User: What surface does the binder cover on this DUF4431 domain-containing protein from Alphaproteobacteria?

Target: MQLTVLLVSMALLATQPPAASAAEAEPKTCLDLRKAGGQATLSGVLTVQLFAGPPNYESIAGGDAEERAFILELPRRLCATDGEFISPTTSFDRVQVSASDEAVLGVLRAAVGSTVTVRGEAFGAHTGHHHAPLVLMATQATAASEVR

Starting 80-residue minibinder: QEYLKGTIFFNGEVKYVPFGYADDKEAFIKILERLLKKILKEPEDEDITIKIKKGKKIYTFKAKKSELDLEELKKEVKEI

Computed backbone of the complex, before any changes:
Amino acid sequence: MQLTVLLVSMALLATQPPAASAAEAEPKTCLDLRKAGGQATLSGVLTVQLFAGPPNYESIAGGDAEERAFILELPRRLCATDGEFISPTTSFDRVQVSASDEAVLGVLRAAVGSTVTVRGEAFGAHTGHHHAPLVLMATQATAASEVR
Amino acid sequence: QEYLKGTIFFNGEVKYVPFGYADDKEAFIKILERLLKKILKEPEDEDITIKIKKGKKIYTFKAKKSELDLEELKKEVKEI
Repeated sequence: MQLTVLLVSMALLATQPPAASAAEAEPKTCLDLRKAGGQATLSGVLTVQLFAGPPNYESIAGGDAEERAFILELPRRLCATDGEFISPTTSFDRVQVSASDEAVLGVLRAAVGSTVTVRGEAFGAHTGHHHAPLVLMATQATAASEVR
Repeated sequence: QEYLKGTIFFNGEVKYVPFGYADDKEAFIKILERLLKKILKEPEDEDITIKIKKGKKIYTFKAKKSELDLEELKKEVKEI
């Protein structure tokens, strides 16, 4: 099963005039999350990972709380900007996925270990609860194993 | 590739969480400097704590905002 990074492809399709688009698409194009409500669609292998939480976000052994987070592992590094917390000069291959909708959370929990596609508002990490460079608040999740 | 996870505390609260890779420290340092410059513009003279996780190791840098030496910090981060 191949992981697909959809956002680079979508940016290529949506933004370029035909004569120049293919040439501009060959260099990696960063996600510009300042546009279109910050929506992103990403695919990768979904994991659950353990991190140090409050109060110091440093070490569970040192007394910090345990925090579990969904981490989407991308097949290739991406770059992104939100104009605020993440810069296009930093590439990343991990995304923290959160959701408030219990149906979406159910899909995520069931799909751990598998390839999933998630869609939602994305932004750069900026609180201690953020454990990957990009955070995506999923409103949709689809496990790739459904195709099989 | 090994991640660098920064956590920047200002007055005891997490303010920013810059990320980078250990094999591109210059990019990480540029992000770190940009974010710290935003804090330096705040009116309060409170403590800044910067924790950088590289694998299992955590490096901690502390200074009062008015005493922060950005150039010295950048040199120290290059040594991580």

Advisor: The site is mostly loops, mixing aromatic, polar and charged side chains. Every structure and binding outcome here is computed, not measured. The starting design, our first lead, has no reliably modelled placement on the target.

User: What does Y21I do in the binder's second strand?

Advisor: It is a predicted loss. A branched aliphatic side chain replaces an aromatic one, but neither version docks convincingly, so contacts offer no explanation.

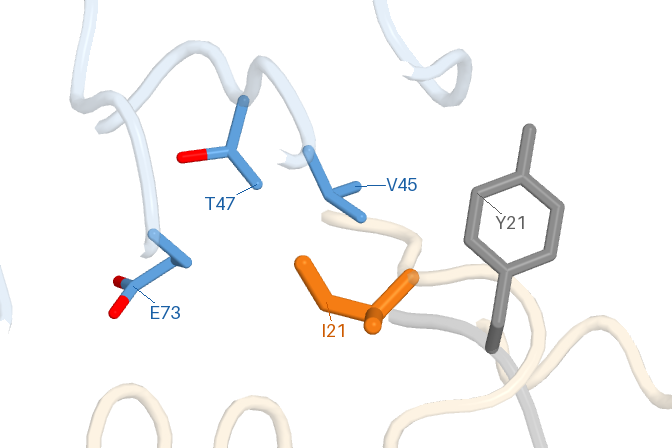
Y21I near target V45, T47 and E73, with the old binder overlaid on the new pose (old side chain gray, new orange, target blue). Here and below, any dashes link polar atoms that lie close in one sampled model; the description keeps to bonds found in a majority of the models.

User: What about Y3K in the first strand with A27G in the helix?

Advisor: The pair is predicted to be harmful. It removes a ring and adds glycine, which tends to loosen helices, but with no dependable pose the cause is unknown.

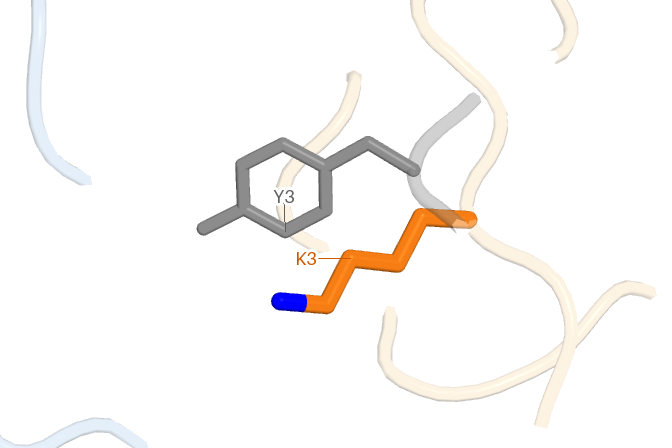
Y3K, with the old binder overlaid on the new pose and no target residue close enough to draw.

User: And V17Q with Y21N?

Advisor: This mutant is predicted to be damaging. Both second-strand positions become polar amides, and the binder's placement stays uncertain.

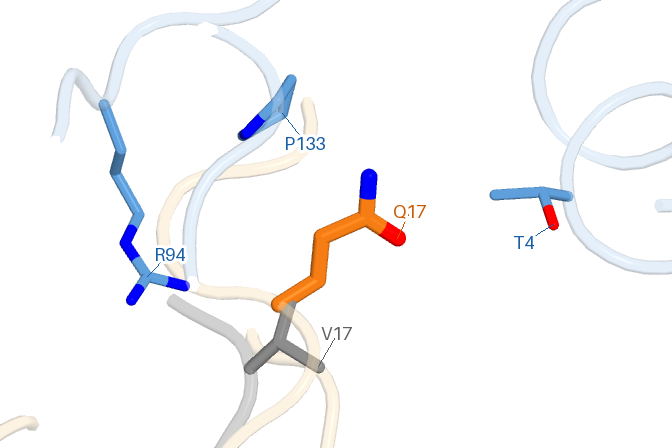
V17Q near target T4, R94 and P133, with the old binder overlaid on the new pose.

User: How does Y21I fare with K51R in the third strand?

Advisor: Together they are predicted to be tolerated, roughly matching the start. Arginine preserves the positive charge, but there is still no trustworthy interface to interpret.

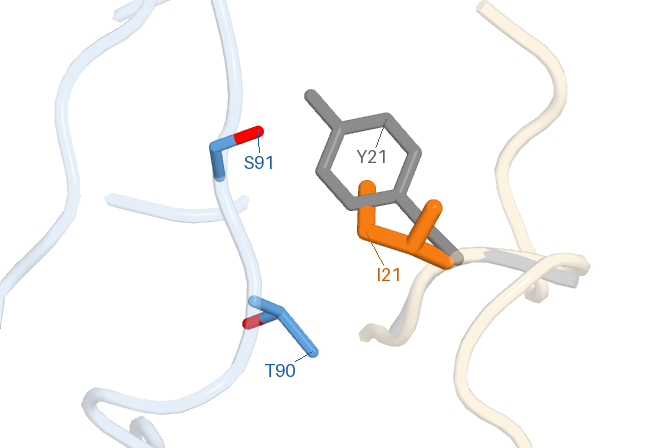
Y21I near target T90 and S91, with the old binder overlaid on the new pose.

User: What about V14T and Y16A?

Advisor: A loss is predicted. The second strand gives up hydrophobic surface, though the unresolved docking hides whether that matters. The start remains the current lead.

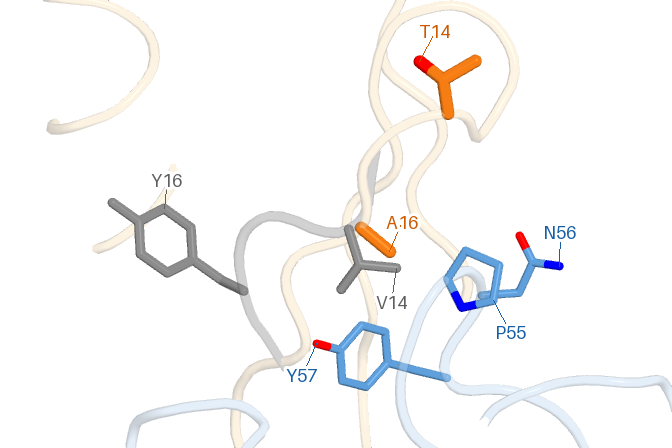
V14T and Y16A near target P55, N56 and Y57, with the old binder overlaid on the new pose.

User: And T7I in the first strand with Y21I?

Advisor: This is a predicted gain, and it becomes the current lead. A credible pose emerges, with binder I7 against target Y57 and binder I21 against target T90. Since Y21I alone fares worse, T7I makes the difference, perhaps by offering the tyrosine more nonpolar surface. Whether it needs Y21I is untested.

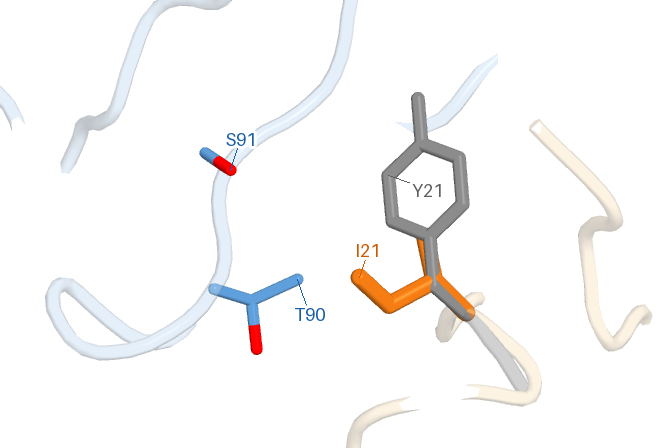
Y21I near target T90 and S91, with the old binder overlaid on the new pose.

User: What follows from V17N with F61I?

Advisor: A large predicted loss, and the pose becomes unreliable. In the current lead, binder V17 forms a backbone-to-backbone hydrogen bond with target H126 and rests on target T127, while fourth-strand F61 meets target L3. Asparagine suits strands less well than valine and might disturb that pairing, but losing the phenyl ring could also matter.

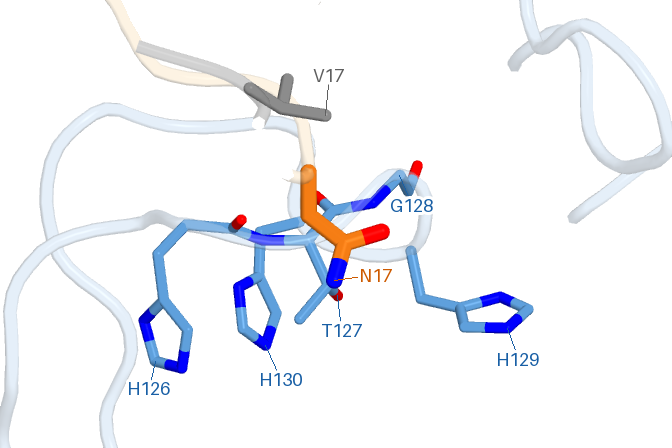
V17N near target H126 through H130, with the mutant overlaid on the earlier design's pose.

User: How about F19W with K57E?

Advisor: These are predicted to be highly advantageous, and both carry forward. In the second strand, tryptophan keeps phenylalanine's contacts with target A125, H131, A132 and P133, and its larger ring may cover them more fully. Fourth-strand K57 only grazes target V8, and glutamate has no lasting contact there. That points toward tryptophan, although neither change is isolated.

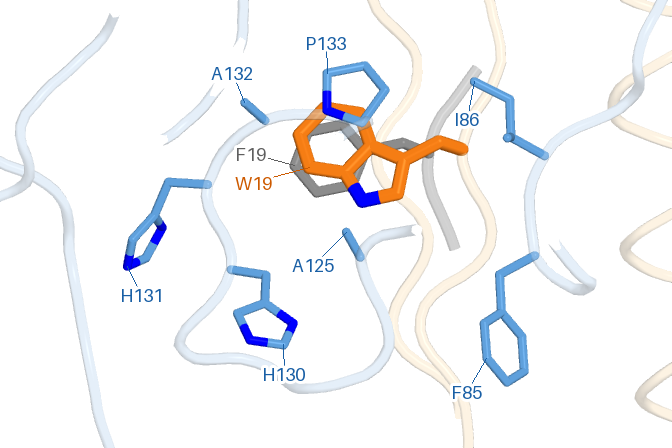
F19W among target F85, I86, A125 and H130 through P133.

User: And W19Y with I21L?

Advisor: The combination is predicted to be very harmful. Tyrosine retains tryptophan's partners and hydrogen-bonds to the target H131 backbone, while leucine touches target S91 as well as T90. These contacts don't explain the loss, though ring size or branching may matter.

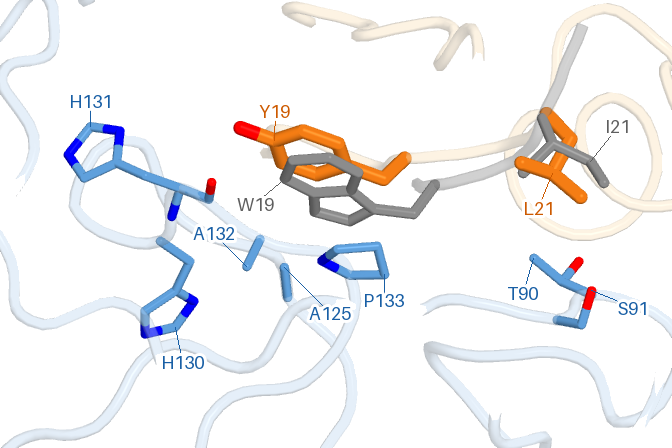
W19Y and I21L near target T90, S91, A125 and H130 through P133.

User: What does I31V do in the helix?

Advisor: Alone, it is predicted to be damaging. Isoleucine lies against target F85 and I86, whereas valine keeps F85 but trades I86 for S87. In this setting, the shorter side chain may give poorer hydrophobic coverage.

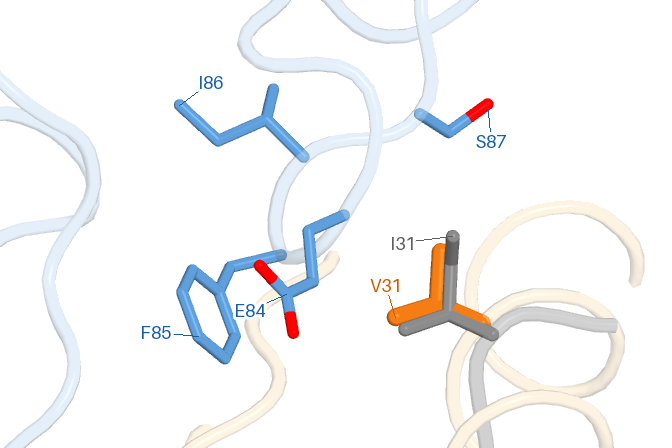
I31V beside target E84, F85, I86 and S87.

User: And L35I, one helical turn along?

Advisor: That is predicted to be helpful and joins the current lead. Both isomers touch target F85, so no new partner accounts for the gain. Isoleucine's branching may simply fit the ring better.

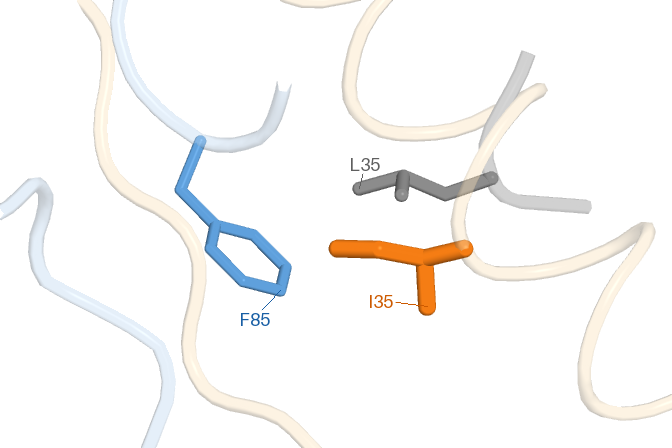
L35I beside target F85.

User: What about Y3K with K51Q?

Advisor: The predicted loss is large, leaving no dependable pose. Binder Y3 normally nestles against target F92 and P133 and hydrogen-bonds with D93, including its backbone. Binder K51 forms a salt bridge with target E58. Lysine lacks the ring and glutamine lacks the charge, so either could be responsible.

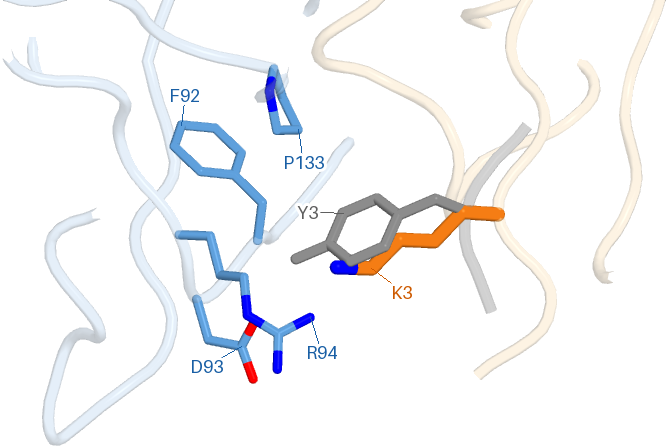
Y3K near target F92, D93, R94 and P133, with the mutant overlaid on the earlier design's pose.

User: How do Q1M and F9L fare?

Advisor: They are predicted to be harmless, with no clear gain, so the current lead stays. At the binder's tip, methionine keeps contact with target R77 and leans on F92 and D93, replacing glutamine's hydrogen bonds to the S91 and D93 backbones. First-strand L9 loses phenylalanine's contact with target N56. These interactions may be dispensable, or the effects may cancel.

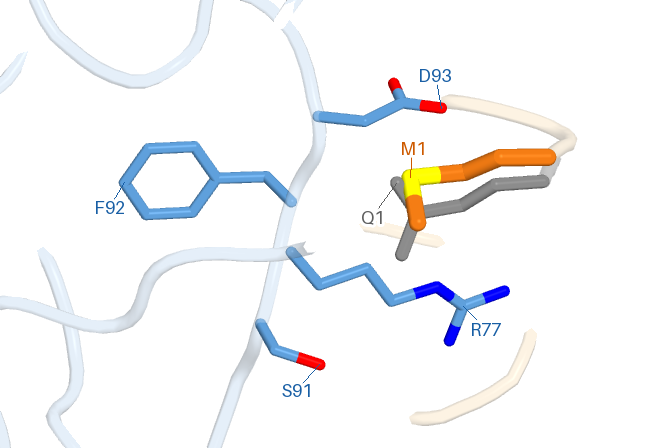
Q1M near target R77, S91, F92 and D93.

User: What about P18F together with I31V?

Advisor: A gain is predicted, and both enter the current lead. Second-strand position 18 only brushes target A125 with either residue. Binder V31 keeps target F85 but loses I86, and binder W19 loses target A125, so contacts don't explain the gain. Replacing proline may ease the strand's backbone. However, L35I has arrived since I31V was tried alone, so P18F cannot take sole credit.

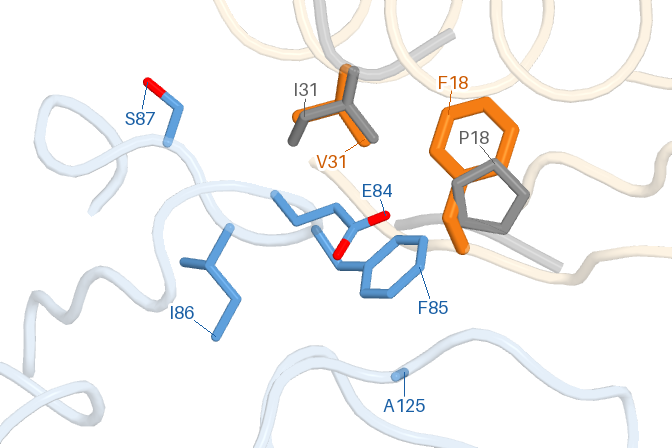
I31V and P18F near target E84 through S87 and A125.

User: And Q1P with I7E?

Advisor: This mutant is predicted to be harmful. Proline touches target R77 and D93 but lacks glutamine's hydrogen bonds. Binder I7, which now rests on target E58, becomes a glutamate that only skims target N56 and Y57, possibly through charge repulsion. Binder K53 takes over from K5 in hydrogen-bonding to the target Y57 backbone. Binder V14 loses target N56, and binder W19 loses its hydrogen bond to the target H130 backbone.

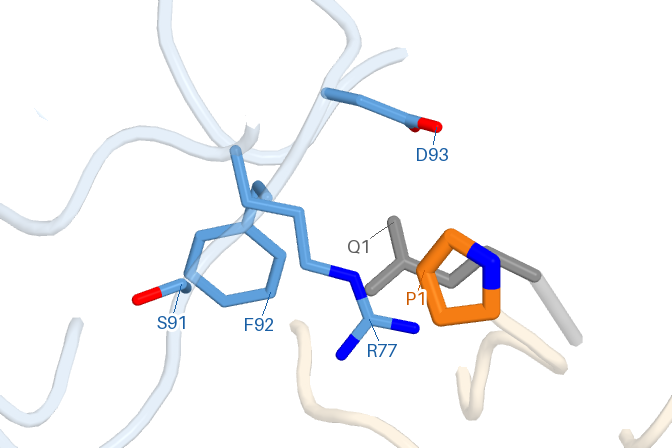
Q1P near target R77, S91, F92 and D93.

User: What about I7L with F18H?

Advisor: They are predicted to be severely damaging. Leucine contacts target Y57 instead of E58, and histidine only grazes target F85 and A125. Binder V17 gains side contact with target H126, but the binder's K5 and W19 hydrogen bonds and its V14 contact with target N56 vanish again. Both mutants replacing I7 share these losses, suggesting that isoleucine helps seat the strands, though neither isolates it.

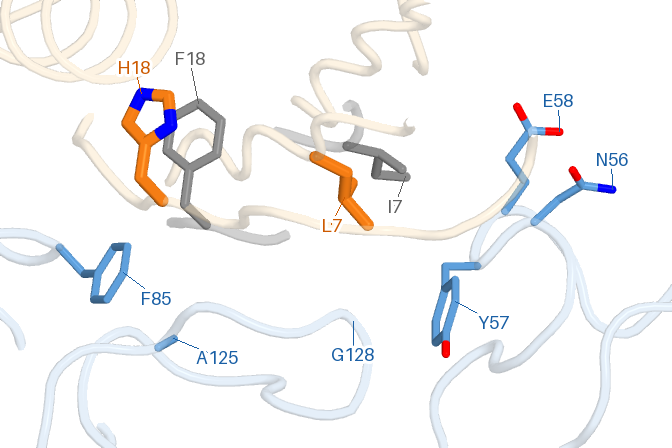
I7L and F18H near target N56, Y57, E58, F85, A125 and G128.

User: Which design comes out best, and what does this target want?

Advisor: The best carries T7I, P18F, F19W, Y21I, I31V, L35I and K57E. It is a large predicted gain over the start, with a confidently modelled interface.

Final sequence: QEYLKGIIFFNGEVKYVFWGIADDKEAFIKVLERILKKILKEPEDEDITIKIKKGKEIYTFKAKKSELDLEELKKEVKEI

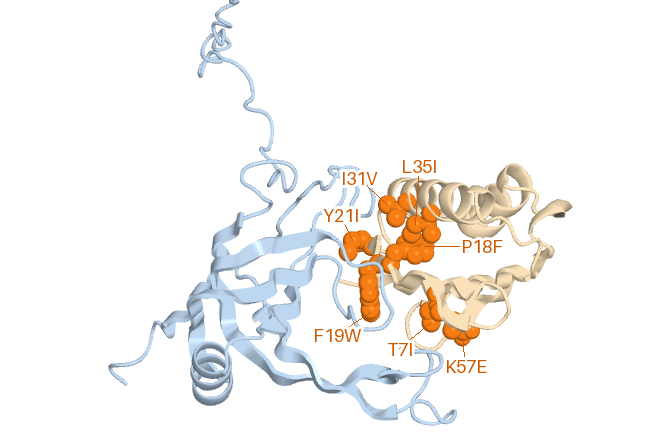
The final complex, with the target pale blue, the binder pale orange and side chains that differ from the start as orange spheres.

The predictions favor a binder whose second strand pairs with the target backbone at H126 and T127 through V17, with a large aromatic at 19, preferably tryptophan, against target H131, A132 and P133. They favor isoleucine at binder 7 beside target Y57 and E58, and at 21 on target T90. Target F85 takes hydrophobic contacts from binder Y16, V31 and I35, with isoleucine preferred to leucine at 35 and the choice at 31 apparently depending on context.

Around these, the favored design keeps binder Y3 against target F92, D93 and P133, and places binder K51 and K38 in salt bridges with target E58 and E84, respectively.

The predictions disfavor mutants that strip the ring from binder 3 and the charge from 51, make 17 or 18 polar, replace I7 with glutamate or leucine, or shrink W19. Those warnings all come from paired changes, so the blame at any one position remains uncertain.